Biochemist: How does a minibinder grip a site where exposed hydrophobic side chains lie among charged groups that are costly to take out of water? The target is a Mog1p/PsbP-like protein from Ustilaginomycotina.

Target sequence: MSETRDLFGGAITAQFPTGFLDASQLRQVPDNQEVLIRNDSDVSCIIEVLQLATEEGAGQDLDKAIRFHFGSLAHDNSASSSNIESVRHLEPAPSTVQHEEPAPTPRPSLLVGTQVIKKFGKATEPDDLVRIRLALWRLEGKSVDLVMSLNEPLPRGTAAEAAPSADLDAAFEQAAASLKIRDWSLFA

Starting binder, 64 residues: MKLTLGEVLDLAAEIADELGFSEEERDALLRRAFEVYARENITNSRALRTADDPPPERPAEVRR

This is the structural model for those sequences.
């Protein structure tokens, strides 16, 4: 089940799955982030407004840009290992109706990968395998990278039958494909 | 058996209501329950960052 979700006060919207709690209701969240945590699982999602990345060839190559952001996440997570399973770049939708929006939202790049990460505060327990879905919108005119990441912890070393991946794949792709910048003045 | 985030928050809210907590006390309990849940269960370090933590990435300015 999905709904239109307002992000950054409605300056950004997306068709996003229901059941995610806005963490800002429970703690102070940095102004450049939206942090969502699913109320019935350990799944989390962050949408971040970041400076356009130019490191490691990212400034000139969409493939390198999204790979750079995945590596940045692995660094922040102190991941002991990581793997990129796929990278794709969504195509612009064909126009069948004239749109009068001031500027269209660019189509995102998408990445699926895994990282081996320790749950925060559980230093003595074995690391978890985490599936990460990542979307990148390069807003070059504003020198901004808009990044959405969905973190799905997977049970370590077992075939967990209750770990829903296919539903999250579809929901993430729908959110990424539907994301729309409604108010470009969000980006100073 | 592990409770979900929603179940933990619902339980905390029920306890606060039963004990007649003020709105401020109720909010503090819910925030503490969330913090405990997140520490035990969330693997996304950026989701756990507070406004006081320096970001390792380079944030862009936004107008809210």
């Amino acid at each position: 089940m999905s709904e239109t979700r307002d992000l950054f006060g409605g300056a950004i919207t997306a068709q996003f799955p229901t059941g995610f709690l806005d963490a800002s209701q429970l703690r102070q969240v940095p102004d450049n982030q939206e942090v969502l945590i699913r109320n019935d699982s350990d799944v989390s999602c962050i949408i971040e407004v970041l400076q356009l990345a130019t490191e490691e060839g990212a400034g000139q190559d969409l493939d390198k840009a999204i790979r750079f952001h995945f590596g940045s996440l692995a660094h922040d997570n102190s991941a002991s290992s990581s793997n990129i399973e796929s990278v794709r770049h969504l195509e612009p939708a064909p126009s069948t109706v004239q749109h009068e929006e001031p500027a269209p939202t660019p189509r995102p790049s998408l990445l699926v990968g895994t990282q081996v990460i320790k749950k925060f505060g559980k230093a003595t327990e074995p690391d978890d395998l985490v599936r990460i879905r990542l979307a990148l919108w390069r807003l070059e005119g504003k020198s901004v990278d808009l990044v959405m990441s969905l973190n799905e912890p997977l049970p370590r070393g077992t075939a967990a039958e209750a770990a829903p991946s296919a539903d999250l794949d579809a929901a993430f792709e729908q959110a990424a494909a539907s994301l729309k910048i409604r108010d470009w003045s969000l980006f100073a | 058996m592990k409770l979900t985030l929603g179940e933990v928050l619902d339980l905390a809210a029920e306890i606060a209501d039963e004990l007649g907590f003020s709105e401020e006390e109720r909010d503090a309990l819910l925030r503490r329950a969330f913090e405990v849940y997140a520490r035990e269960n969330i693997t996304n370090s950026r989701a756990l960052r507070t406004a006081d933590d320096p970001p390792p990435e380079r944030p862009a300015e936004v107008r809210r």

Structural biologist: All the structures and binding effects we discuss are computed, not measured. Each round modifies the best design so far.

Biochemist: We begin with Tyr37Arg and Arg46Lys in the binder. What do the original residues touch?

Structural biologist: Tyr37, in the second helix, hydrogen-bonds to target Asp42. Arg46, in the following loop, forms salt bridges with target Glu48 and Asp76, hydrogen-bonds to Ser72 and rests against Leu73. The predicted effect is strongly negative. No reliable bound arrangement emerges, and neither replacement can be blamed alone.

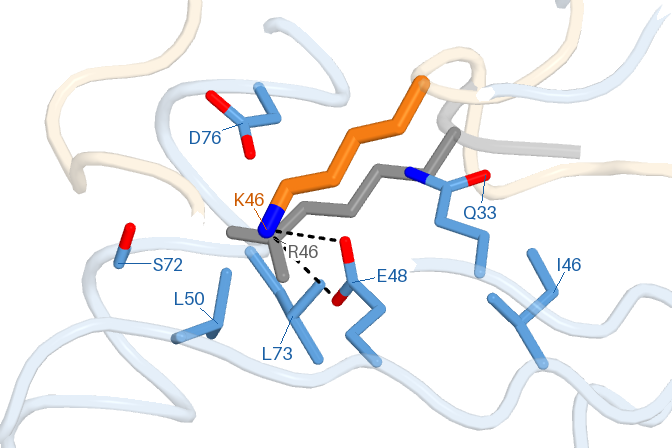
Arg46Lys near target Glu48, Ser72 and Asp76, with the old side chain gray, the new one orange and target residues blue. These views use one predicted model apiece and draw its polar contacts as dashes; some don't hold up in repeat predictions, and the text doesn't count them.

Biochemist: What about Arg46Lys with Leu48Ala?

Structural biologist: Binder Leu48, in the same loop, hydrogen-bonds through its backbone to target Arg27. This pair is also far less likely to bind, by the model, and its placement is uncertain. Suspicion falls on the shared lysine, which cannot reproduce arginine's spread of hydrogen bonds, though it is never tested alone. The starting design stays.

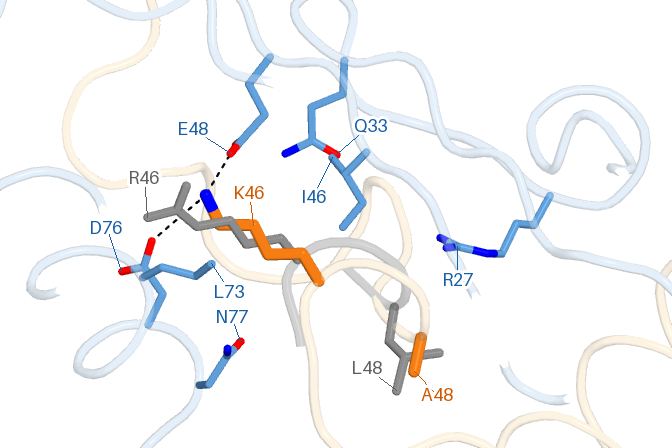
Arg46Lys and Leu48Ala with target Arg27, Glu48 and Asp76.

Biochemist: How do Arg32Ile and Pro59Tyr fare?

Structural biologist: Binder Arg32, in the second helix, has no lasting target contact, while the backbone of Pro59, in the tail, bonds to target Gln51. The pair is predicted to be beneficial and is carried forward. Tyr59 keeps that bond and leans on target Asn32, while Ile32 stays off the interface. The extra packing may help, but so might a change within the helix.

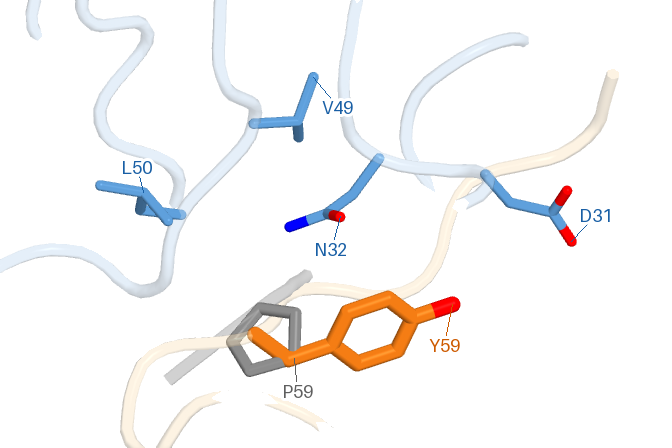
Pro59Tyr beside target Asp31, Asn32 and Val49.

Biochemist: And Ala47Ile, in the loop?

Structural biologist: The alanine touches target Val35 and Ile46, and its backbone bonds to Arg27. This variant is expected to be a stronger binder and becomes the best design so far. Isoleucine keeps the same partners, so its larger, branched side chain probably fills that hydrophobic patch on the target's strands more completely.

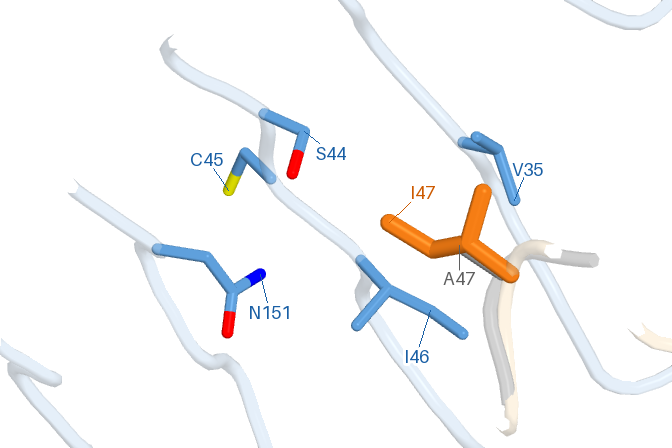
Ala47Ile against target Val35 and Ile46.

Biochemist: Next come Ala38Leu and Tyr59Lys.

Structural biologist: Binder Ala38, in the second helix, makes no consistent contact, and Tyr59 meets target Asn32 and Gln51. The predicted effect is positive, and both are kept. Leu38 reaches target Arg27 and Ile37, while Lys59 retains the tyrosine's contacts. New hydrophobic packing from the helix is a plausible reason, although this round doesn't separate the two replacements.

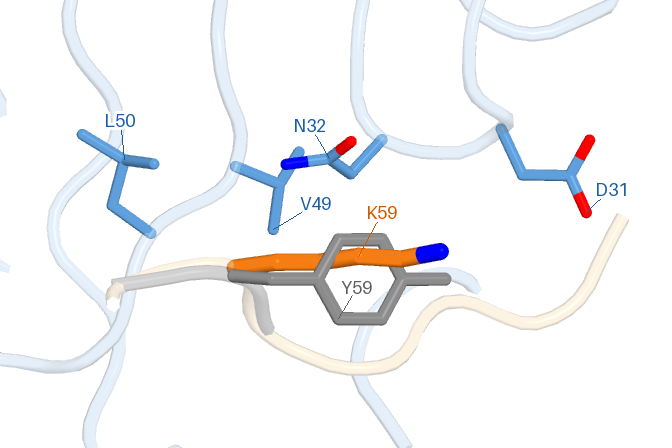
Tyr59Lys beside target Asp31, Asn32 and Val49.

Biochemist: What does Leu48Phe do?

Structural biologist: By now binder Leu48 only grazes target Arg27. The replacement is predicted to be deleterious and is dropped. The ring does meet target Phe120, so the contacts don't explain the result; an added aromatic contact need not be a gain.

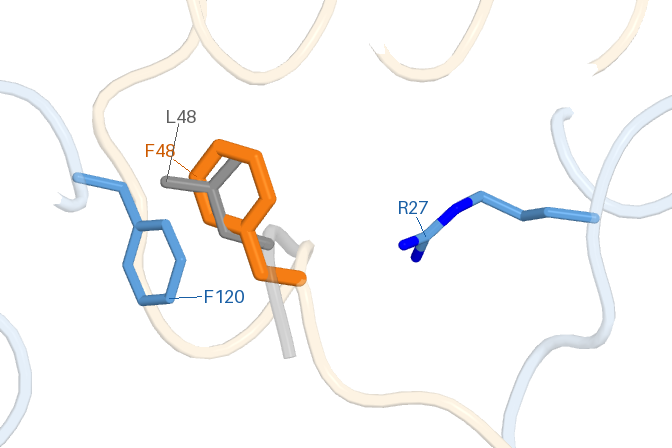
Leu48Phe with target Arg27 and Phe120.

Biochemist: And Leu30Val, in the second helix?

Structural biologist: That leucine just brushes target Leu26. The change is predicted to be neutral and isn't kept. Valine makes the same glancing contact, suggesting that little depends on this side chain's reach.

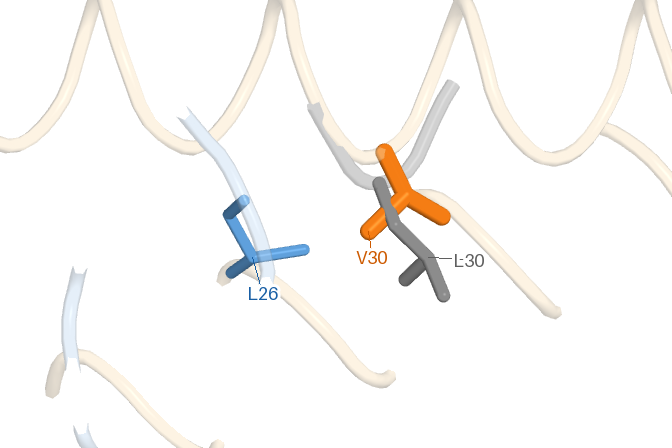
Leu30Val near target Leu26.

Biochemist: Arg39Met removes a charge from that helix. What follows?

Structural biologist: The arginine lies against target Phe120. Predicted binding is essentially unchanged, so Arg39 stays. Methionine lies against the same ring, which suggests that a long side chain serves here with or without a charge.

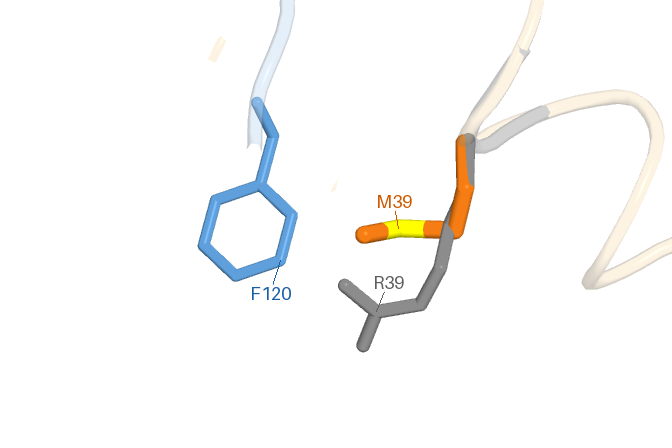
Arg39Met against target Phe120.

Biochemist: What about Phe34Ile?

Structural biologist: From the second helix, this ring contacts target Leu21, Ala23, Leu26, Arg27 and Ile37. The variant is expected to be a weaker binder and is set aside. Of those partners, isoleucine retains only Leu26, probably because it cannot span the patch that a broad ring covers.

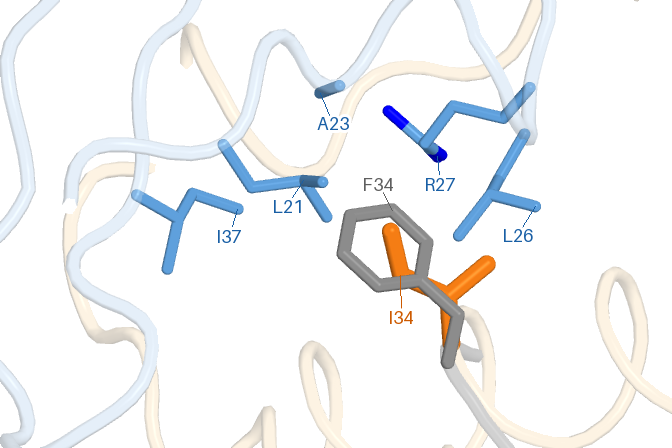
Phe34Ile among target Leu21, Ala23, Leu26, Arg27 and Ile37.

Biochemist: And Ile47Arg?

Structural biologist: Binder Ile47 covers target Val35 and Ile46, with its backbone bonded to Arg27. The predicted effect is strongly negative, so isoleucine remains. Arginine touches target Ile46 and Leu73 but loses Val35 and the backbone bond. Bringing a charge onto this hydrophobic patch probably costs hydration without enough in return.

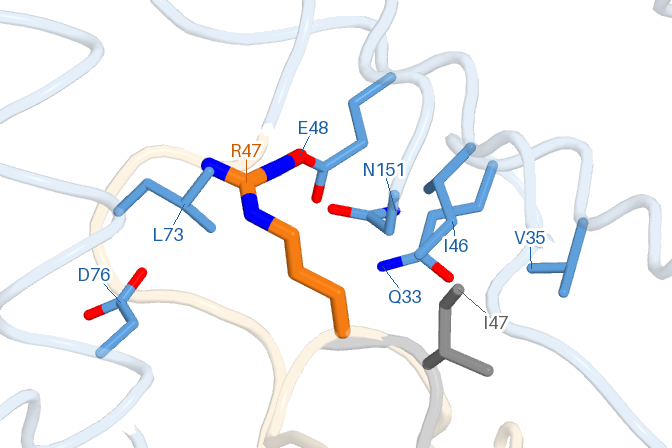
Ile47Arg near target Val35, Ile46 and Leu73.

Biochemist: The next round combines Leu30Gln and Ile42Arg.

Structural biologist: Binder Leu30 skims target Leu26, and Ile42, just past the second helix, sits on target Ile37. By the model, this design is much less likely to bind, and it is discarded. Gln30 has no stable contact, Arg42 meets target Phe120 instead, and binder Leu38 also loses target Ile37. Uncovering that hydrophobic residue may be the main cost, though the glutamine could contribute.

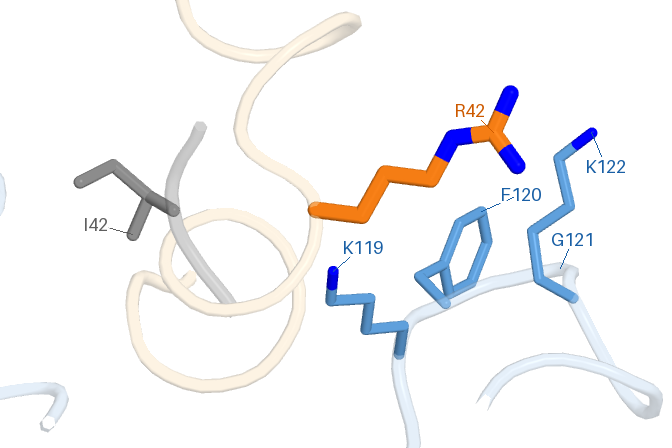
Ile42Arg near target Lys119 and Phe120, with the old binder overlaid on the new pose.

Biochemist: How about Phe34Leu with Ile42His?

Structural biologist: Both original residues touch target Ile37, and the ring also covers the patch around Leu26. The pair is predicted to be strongly deleterious and is dropped. Leu34 keeps only target Leu26 and Arg27, while His42 hardly reaches target Lys119 and Phe120. Both lose hydrophobic packing, a likely cause, but their shares are unknown.

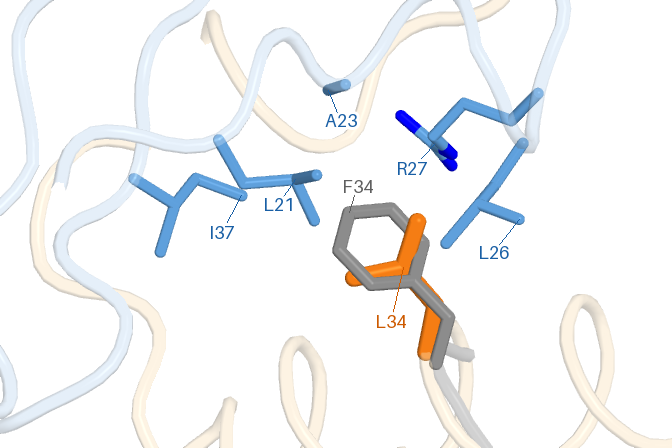
Phe34Leu with target Leu26, Arg27 and Ile37.

Biochemist: What happens with Glu61Gln and Arg63Gln, in the tail?

Structural biologist: Glu61 lightly touches the target's last three residues, and Arg63 makes a backbone-to-backbone hydrogen bond with target Leu186. The predicted effect is neutral, and neither is kept. Those contacts persist, and Gln63 adds one with target Ala188. A backbone bond presumably cares little about side-chain charge.

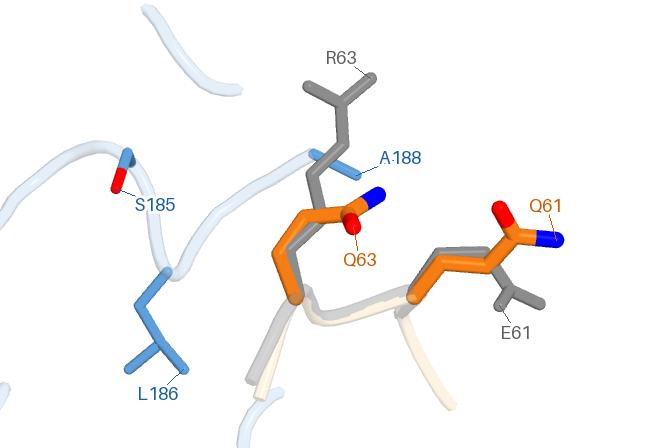
Glu61Gln and Arg63Gln near target Leu186 and Ala188.

Biochemist: And Glu35Phe with Arg46Val?

Structural biologist: Binder Glu35, in the second helix, forms a salt bridge with target Arg27, and binder Arg46 pairs with target Glu48 and Asp76. This is expected to be a far weaker binder, so both originals stay. Phe35 finds no steady partner, and Val46 merely grazes target Asn77. The lost charge pairs probably matter, even though binder Arg49 picks up target Glu48.

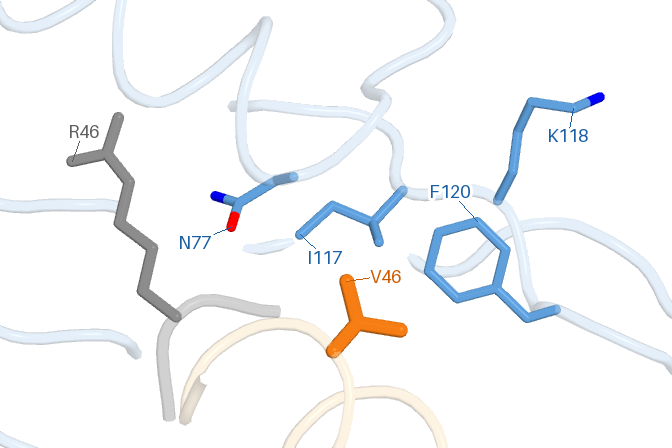
Arg46Val near target Asn77, Ile117 and Phe120, with the old binder overlaid on the new pose.

Biochemist: What of Ile47Leu and Arg63Lys?

Structural biologist: The isoleucine rests on target Val35 and Ile46, and the arginine's backbone bonds to target Leu186. The predicted effect is negative, and the pair is dropped. Leu47 keeps target Val35 but loses Ile46, while Lys63 keeps its bond and gains target Ala188. That points tentatively to side-chain shape at binder position 47, since leucine is similarly hydrophobic but branches farther out.

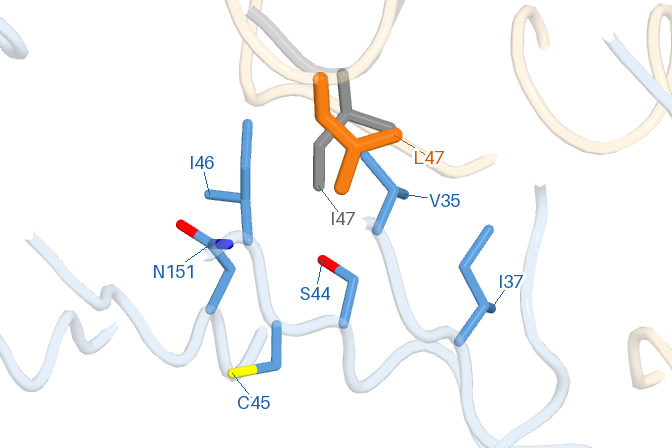
Ile47Leu with target Val35, Ile37 and Ile46.

Biochemist: Then Arg31Ala and Glu35Trp, both in the second helix?

Structural biologist: Arg31 lies along target Leu26 and hydrogen-bonds to its backbone, while Glu35 pairs with target Arg27. The model makes binding much less likely, and neither is adopted. Ala31 scarcely reaches Leu26, and Trp35 touches Arg27 without a salt bridge. Bulk apparently cannot make up for the lost polar interactions, though either replacement could dominate.

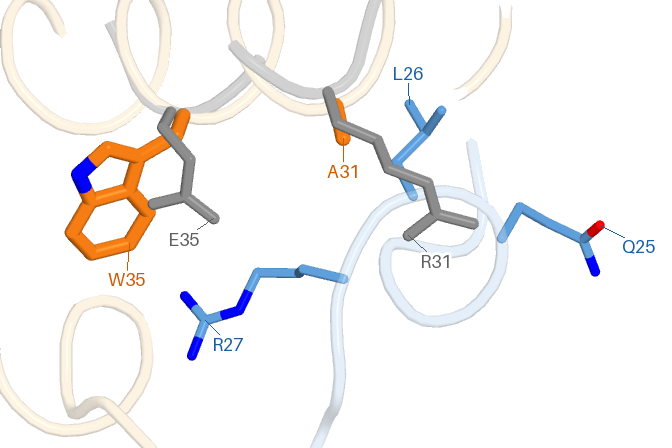
Arg31Ala and Glu35Trp beside target Gln25, Leu26 and Arg27.

Biochemist: What do Thr43Tyr and Ser45Pro do in the loop?

Structural biologist: Thr43 contacts target Ile117 and Lys119, and Ser45 hydrogen-bonds to target Asn77 and the backbone of Asp76. Together they are predicted to be neutral and aren't carried forward. Tyr43 covers more surface and bonds to target Asp128, while Pro45 still touches the serine's partners but gives up its hydrogen bonds. A gain and a loss may cancel.

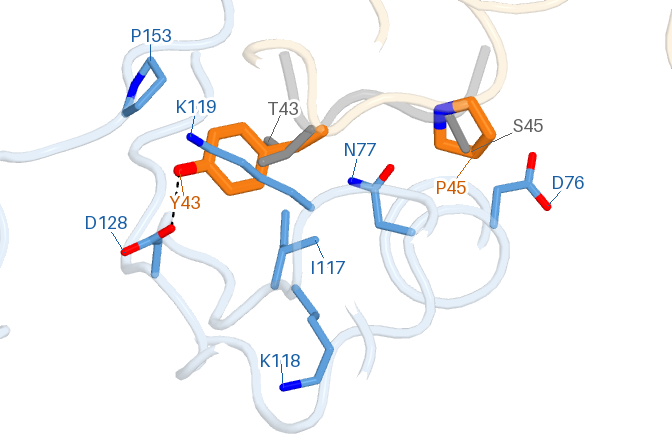
Thr43Tyr and Ser45Pro with target Asp76, Asn77, Ile117 and Asp128.

Biochemist: And the charge reversal Lys59Glu?

Structural biologist: The lysine touches target Asn32, and its backbone bonds to Gln51. Modelled binding is about the same, so lysine stays. Glutamate preserves both contacts, suggesting that the sign of the charge matters little here.

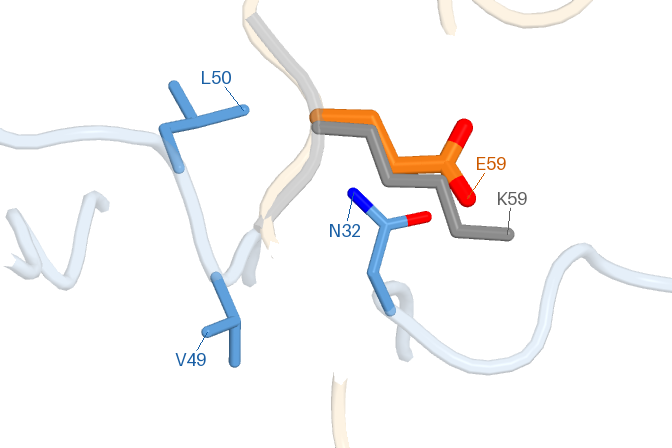
Lys59Glu near target Asn32, Val49 and Leu50.

Biochemist: Which design comes out best overall?

Structural biologist: The one carrying Arg32Ile, Ala38Leu, Ala47Ile and Pro59Lys relative to the start. It is expected to be a much stronger binder, and its interface is predicted with confidence.

Final sequence: MKLTLGEVLDLAAEIADELGFSEEERDALLRIAFEVYLRENITNSRILRTADDPPPERKAEVRR

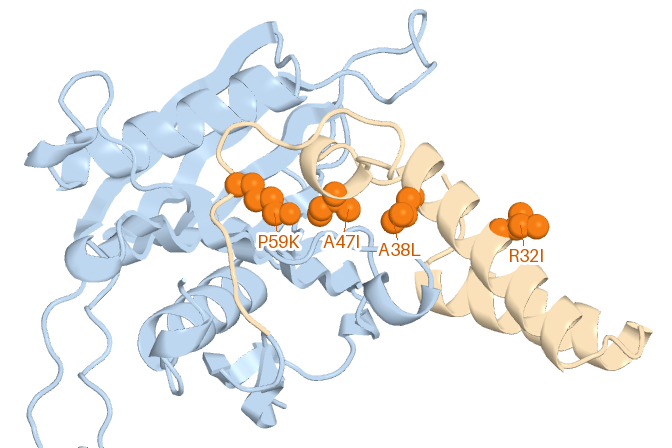
The final complex, with the target pale blue, the binder pale orange and side chains that differ from the start as orange spheres.

Biochemist: So what does this target want from a binder?

Structural biologist: The predictions favor well-fitted hydrophobic side chains, most clearly isoleucine at binder position 47, over target Val35 and Ile46, and phenylalanine at 34, across the patch around target Leu26. Paired replacements suggest keeping binder Leu38 and Ile42 on target Ile37. With the same caution, they favor binder Arg46 facing target Glu48 and Asp76, binder Glu35 facing target Arg27, and binder Arg31 reaching the backbone of target Leu26.

The binder's tail makes backbone bonds to target Val49, Gln51 and Leu186, and appears tolerant of charge changes at 59, 61 and 63. The predictions argue against arginine at 47, smaller aliphatic residues at 34 and phenylalanine at 48, and, less directly, against polar residues at 42 or trading the salt bridges for hydrophobic side chains.